Design review of a minibinder against a BrnT family toxin

The binder covered a largely hydrophobic surface on a BrnT family toxin from Aphanothecaceae. The site ran from a short helix across several strands and was bordered by the target's N-terminus and by loops bearing acidic side chains. All structures and effects on binding described here were inferred by computation, and none was measured.

Target sequence: MQIGYDPQKNQKNIVERGLPFDNVIFLNWEQALIRIDDRKDYGEVRYNAFAIGEDGKAYSVTFTIRGDVVWIISFRRARDKERRLYEQRS

Starting binder, 67 residues: QKEKEERRKEKRRKMLRHIARQLVSDLYDYYYRYRRHNHNHDHGKEDEKIKRQYRLVLKFLRKILAQ

This is the structural model for those sequences.
Amino acid sequence: MQIGYDPQKNQKNIVERGLPFDNVIFLNWEQALIRIDDRKDYGEVRYNAFAIGEDGKAYSVTFTIRGDVVWIISFRRARDKERRLYEQRS
Amino acid sequence: QKEKEERRKEKRRKMLRHIARQLVSDLYDYYYRYRRHNHNHDHGKEDEKIKRQYRLVLKFLRKILAQ
Repeated sequence: MQIGYDPQKNQKNIVERGLPFDNVIFLNWEQALIRIDDRKDYGEVRYNAFAIGEDGKAYSVTFTIRGDVVWIISFRRARDKERRLYEQRS
Repeated sequence: QKEKEERRKEKRRKMLRHIARQLVSDLYDYYYRYRRHNHNHDHGKEDEKIKRQYRLVLKFLRKILAQ
């Protein structure tokens, strides 16, 4: 079982954000909030995860399941609004 | 350096296990609600996507748990 992604999207994310997609493994997944992203018909089921990194910063990950692979679609810093919504939910 | 690679592998396994458990739980809740509304046919395309994803996540979970 592996993490997968489009290599061009990963490289672009490294250049533009300094966030290799492989680094999602360092997020606190035990405390992550994961929701089905049903805002659009993507042709597949997508998930949004909000999680705190080891650096104490908040991140947002969009992913899907393709075969035996967690396929990363996007990985970015969470916006302040998203962090506030996460904190208010508990 | 070999120790750092093993730590990354362990973190990856923990991540994948947690995602699988969370998704099975969320999809099970959705599927259970779908079963109670099964004679309502206006959700056909969405239902097939969810059923397909549920089967994929169960296969994923079985592989993780077999290790």

The binder met this surface with two helices. On helix 1, M15, L16, I19 and L23 formed a nonpolar stripe over target residues that included I25, W29, Y47, F63, I65 and V70. On helix 2, Q53 hydrogen-bonded to the backbone of target I65, while K49 and K63 formed salt bridges with target D41 and D68. Each trial was made from, and compared with, the best design so far, called the working design.

Trial 1 combined I19T, K49E, Q53G and L56M. Predicted affinity decreased sharply. The variant could not be placed reliably on the target, so only the old contacts offered clues. I19 had rested against target W29, F63 and V70, a poor setting for polar threonine. Glutamate at 49 would have faced the like charge of target D41, and glycine at 53 removed a hydrogen-bonding side chain and may have loosened the helix. Any of these could have contributed.

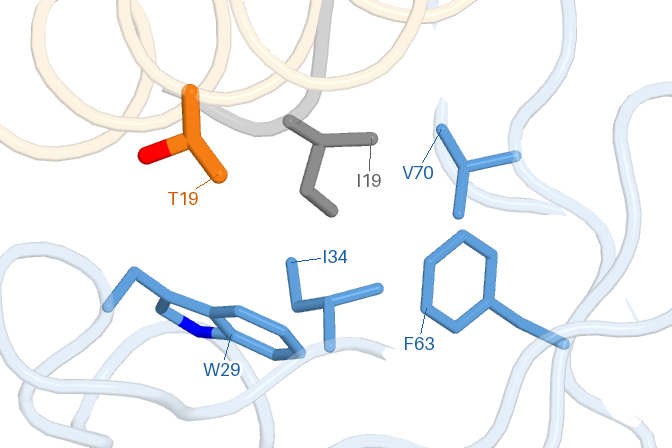
I19T laid onto the earlier design's pose near target W29, I34, F63 and V70, with the old side chain gray, the new one orange and target residues blue. These views use one predicted model apiece and draw its polar contacts as dashes; the discussion ignores those that don't recur across predictions.

Trial 2 made H18V and D26L on helix 1. Predicted affinity increased, and this became the working design. V18 stayed against target W29 and E30 without the histidine's hydrogen bond to the W29 backbone, which binder Q22 now supplied. Where D26 had only grazed target I34, leucine lay against I34, R35, I36 and Y47. Replacing a charge beside these mostly nonpolar strand residues was a plausible source of the gain, though neither mutation was tested alone.

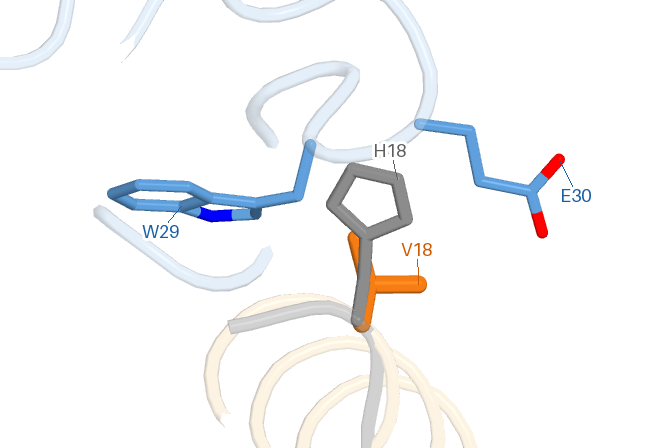
H18V beside target W29 and E30.

Trial 3 introduced L56I and K63E on helix 2. Predicted affinity was essentially unchanged, and the working design stayed. I56 kept contact with target I65 but not G67. E63 gave up the salt bridge to target D68 and only brushed M1, which suggested that this charge pair was dispensable.

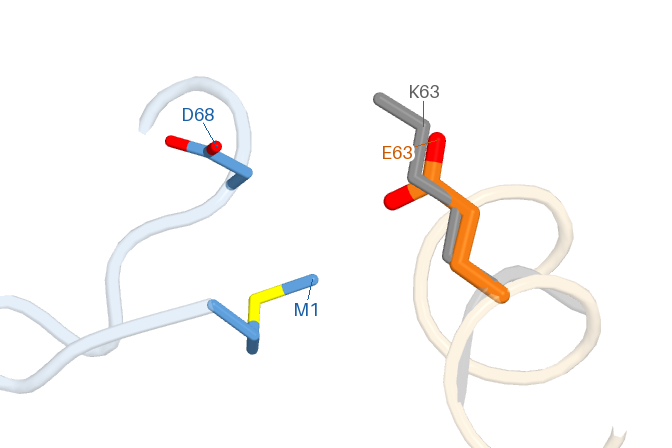
K63E with target M1 and D68.

Trial 4 brought together K45R, L56N, K59R and F60L. By the model, the variant was more likely to bind, and all four mutations were carried forward. N56 retained the leucine's contacts with target I65 and G67 and added a hydrogen bond to the I65 backbone. R59 reached target D68, R45 came just within reach of D41, and the smaller L60 kept D68 while releasing M1 and V70. Binder Q53 also gained a hydrogen bond to target T64, although Q22 lost its bond to target W29. Better polar pairing along the strand may have outweighed the losses.

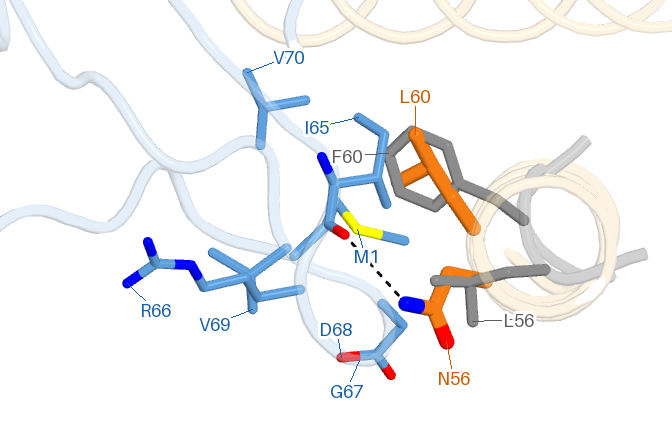
F60L and L56N near target M1 and the stretch from I65 to V70.

Trial 5 placed aromatic residues at four positions: L16W, L23F, V57W and I64Y. The result was a large decrease in predicted affinity. W16 still met target M1 and V70, but F23 kept only Y47, losing F63 and I65. W57 lost target I65, Y64 found no lasting partner, and binder Q53 lost its hydrogen bond to target T64. The larger rings probably kept the helices from seating closely on the strands.

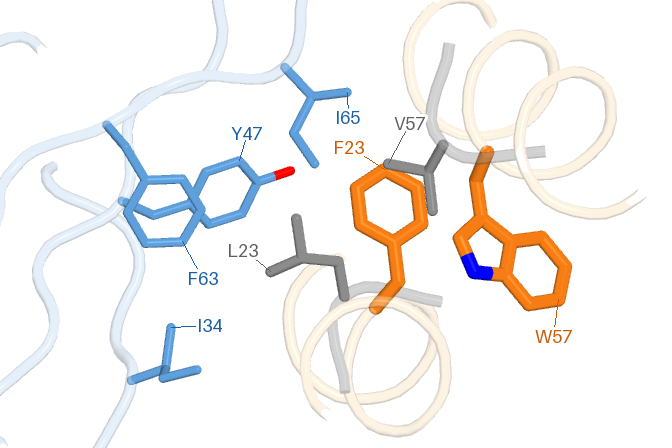
L23F and V57W with target I34, Y47, F63 and I65.

Trial 6 paired K11A with R12L. Predicted affinity increased, and the pair entered the working design. A11 remained against target I25 and F26 without the lysine's salt bridge to E54, while position 12 shifted from target I3 and I25 to M1. At the binder's other end, K63 gained a hydrogen bond to the backbone of target D68, and Q67 reached M1. Nonpolar, helix-favoring residues may have suited this greasy patch better than long charged ones.

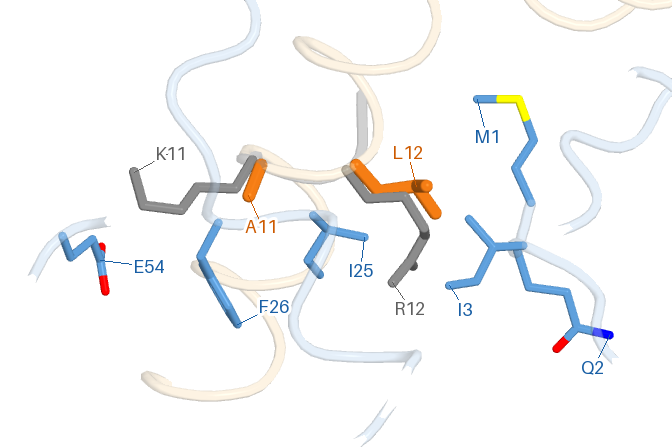
K11A and R12L near target M1, I3, I25, F26 and E54.

Trial 7 tested K49L and I64A. The model found the variant about as likely to bind, so it was not adopted. L49 stayed beside target G43 but lost E44 and the salt bridge to D41, and A64 gave up only a marginal contact with target M1. Binder R45 also paired with D41 in the working design, which may have made the lysine expendable.

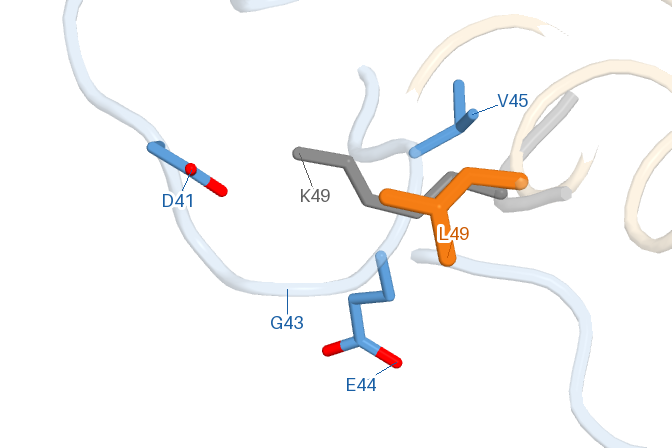
K49L beside target D41, G43, E44 and V45.

Trial 8 made R45M and L60A, and predicted affinity decreased greatly. Methionine at 45 could not keep the salt bridge to target D41, and A60 touched target M1 in place of D68. Elsewhere, binder I19 lost target V70 and binder Q53 lost target Y47. Those changes suggested a shift across the center of the interface, though it could not be assigned to either mutation.

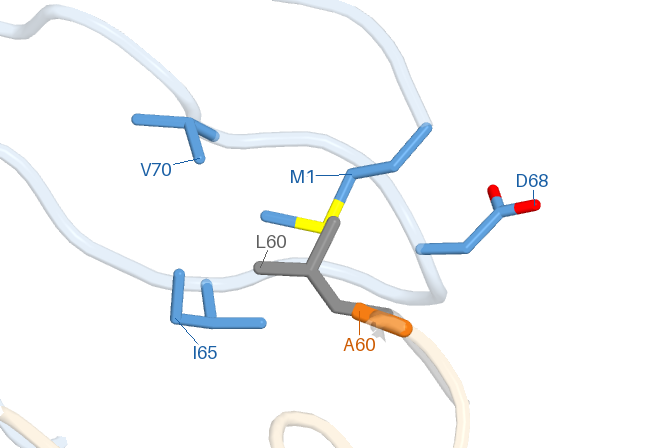
L60A with target M1, I65, D68 and V70.

Trial 9 combined R8V, V18I, L23W and L60M. This variant was far less likely to bind, by the model. I18 added target I34, and M60 added M1 and I65. However, W23 only skimmed target Y47, where leucine had fitted among Y47, F63 and I65. Binder V8 and A11 both lost target F26, and M15 lost target V24 and I25. Tryptophan may have been too bulky, and the new contacts apparently did not compensate for the looser hold on the target's helix.

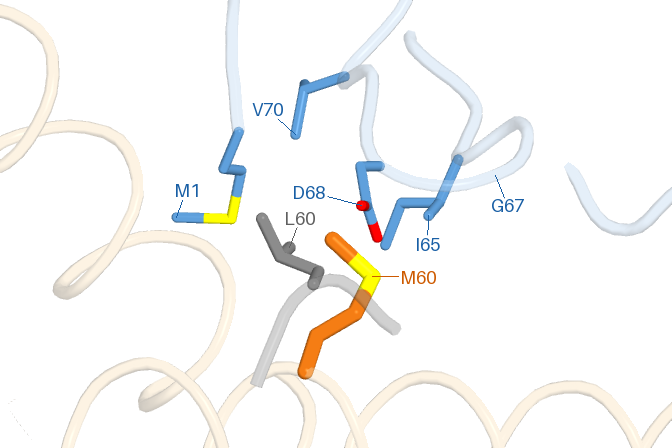
L60M near target M1, I65, G67, D68 and V70.

Trial 10 introduced R7S and Q22Y. Predicted affinity held about level, and neither was kept. S7 lost the arginine's contact with target F26 and its salt bridge to E54. Y22 stayed on target I34 and added a hydrogen bond to its backbone. The loss and gain may have canceled, or both may have been small.

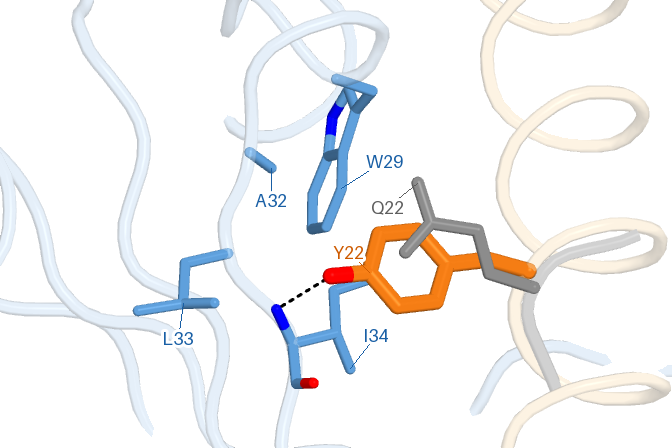
Q22Y beside target W29, A32, L33 and I34.

In trial 11, L23A and L27A shortened two leucines a turn apart. Predicted affinity decreased. A23 still met target Y47 and formed a backbone hydrogen bond to it, but no longer reached F63 or I65, while A27 made only faint contact with target I36 and Y47. Binder Q53 also lost its hydrogen bonds to target T64 and I65. The alanines probably left this hydrophobic surface underfilled.

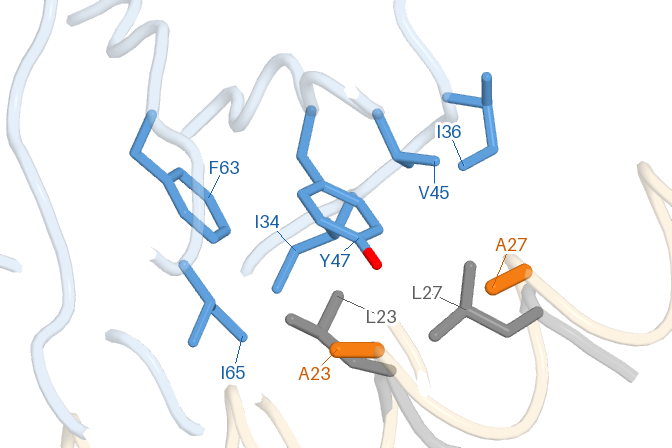
L23A and L27A with target I34, I36, V45, Y47, F63 and I65.

Trial 12 made K4R and E48K, with no appreciable change in predicted affinity. Neither position had a persistent contact with the target before or after, which was consistent with even a charge reversal mattering little. The working design was retained.

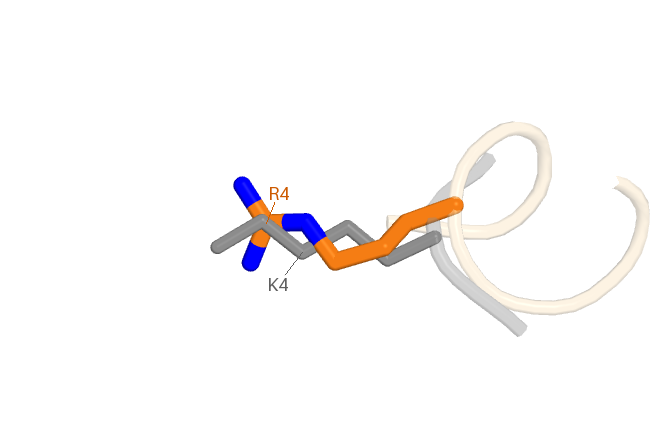
K4R, with no target residue close enough to be drawn.

Trial 13 changed helix 1 with R7K, L12G, L27G and Y30L. The model judged binding much less likely. Although still positive, K7 did not hold target E54 or F26. G12 lost target M1, G27 lost Y47, and L30 kept I36 but not D38. Hydrogen bonds from binder Q53 and K63 to the target backbone also disappeared. Besides removing nonpolar side chains, the glycines may have destabilized the helix.

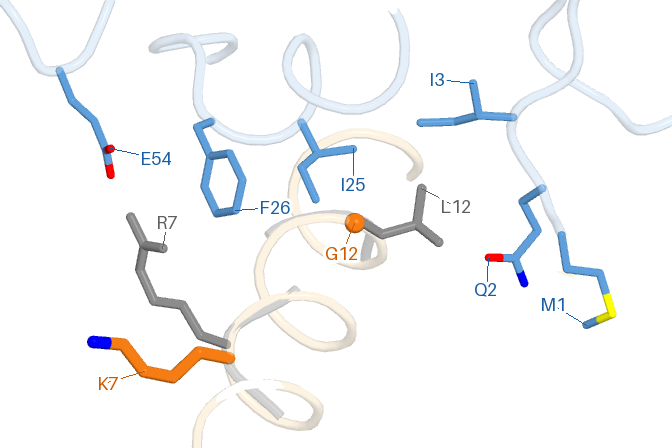
L12G and R7K near target M1, I3, I25, F26 and E54.

Trial 14 paired K14R with K49L. Predicted affinity stayed about the same, and the pair was set aside. Position 14 did not engage the target with either side chain. L49 again lost target D41 and E44 while keeping G43, strengthening the inference from trial 7 that this lysine's salt bridge contributed little.

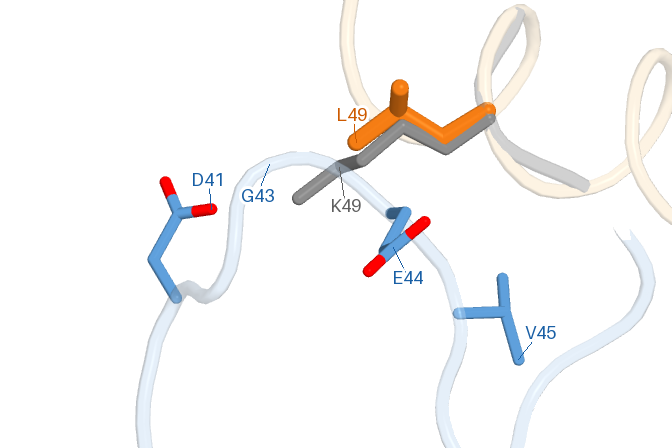
K49L with target D41, G43, E44 and V45.

Trial 15 tested A11K, L26D, N56I and I64V, the first two restoring starting residues. By the model, the variant was less likely to bind. K11 regained its salt bridge to target E54, but D26 made only glancing contact with I34 and I36, and V64 sat clear of the target. I56 touched target I65 and G67 but could not make the asparagine's backbone hydrogen bond. The outcome agreed with the earlier gains at binder positions 11, 26 and 56 without showing which mattered most.

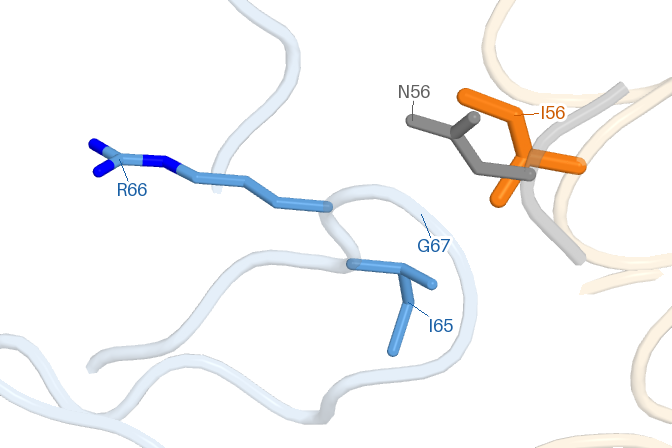
N56I beside target I65, R66 and G67.

Trial 16 introduced M15Y and K63R. A steep decrease in predicted affinity followed. R63 preserved all of the lysine's contacts, whereas Y15 traded target V24 for I3 while remaining on I25 and W29. Binder R7 lost target F26 and E54, and binder I19 lost target V70. A rigid ring displacing helix 1 seemed the likelier explanation, although the mutations were not separated.

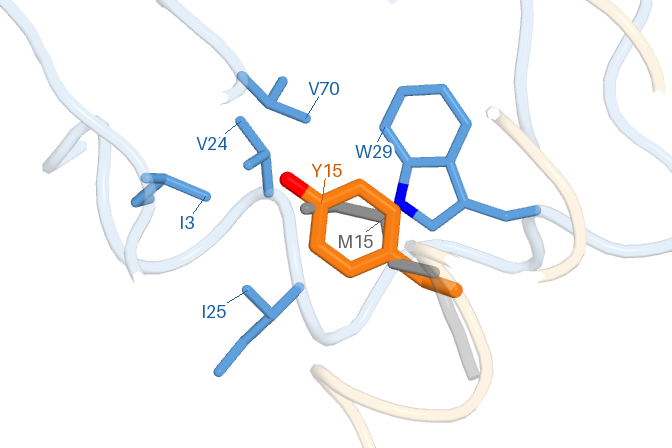
M15Y among target I3, V24, I25, W29 and V70.

Trial 17 made E3T and I50L. The variant was about as likely to bind, by the model, and was not carried forward. Binder position 3 remained away from the target, and leucine at 50 grazed target V45 just as isoleucine had.

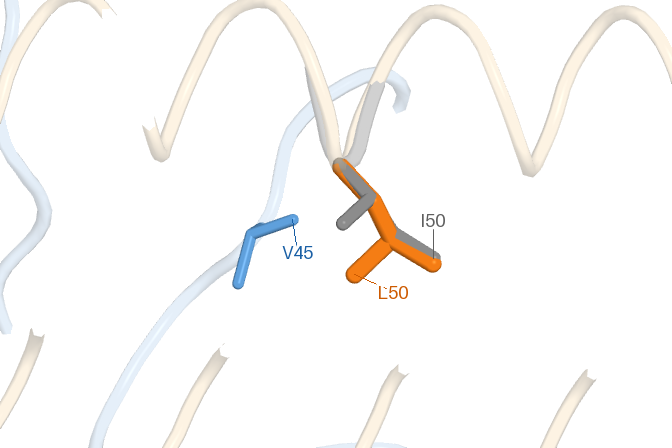
I50L next to target V45.

The best design overall was the one from trial 6, carrying K11A, R12L, H18V, D26L, K45R, L56N, K59R and F60L. Its predicted affinity was far higher than that of the starting binder, and its interface was modelled with confidence.

Final sequence: QKEKEERRKEALRKMLRVIARQLVSLLYDYYYRYRRHNHNHDHGREDEKIKRQYRNVLRLLRKILAQ

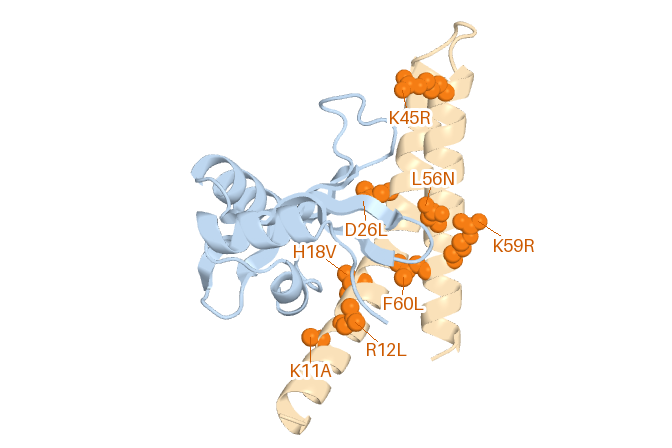
The whole final complex, with the target pale blue, the binder pale orange and side chains that differ from the start as orange spheres.

Because mutations always came in groups, the preferences at single positions remained inferences. On helix 1, the predictions favored a stripe of medium-sized nonpolar side chains: M15 against target V24, I25 and W29, L16 against M1 and V70, I19 against W29, F63 and V70, and L23 against Y47, F63 and I65. Position 23 appeared especially sensitive to size, since alanine, phenylalanine and tryptophan all lost target F63 and I65. The favored designs extended this stripe with binder A11, L12, V18 and L26, and kept L27 and Y30 at its far end.

On helix 2, the predictions favored the amides Q53 and N56, which hydrogen-bonded to the target strand around T64 and I65, together with V57 on I65, L60 beside D68 and possibly R45 paired with D41. Salt bridges from binder positions 11, 49 and 63 appeared dispensable, and changes away from the interface offered little. The predictions favored avoiding bulky aromatics at binder positions 15, 23 and 57, glycine within the helices, and polar or acidic replacements at 19 and 26.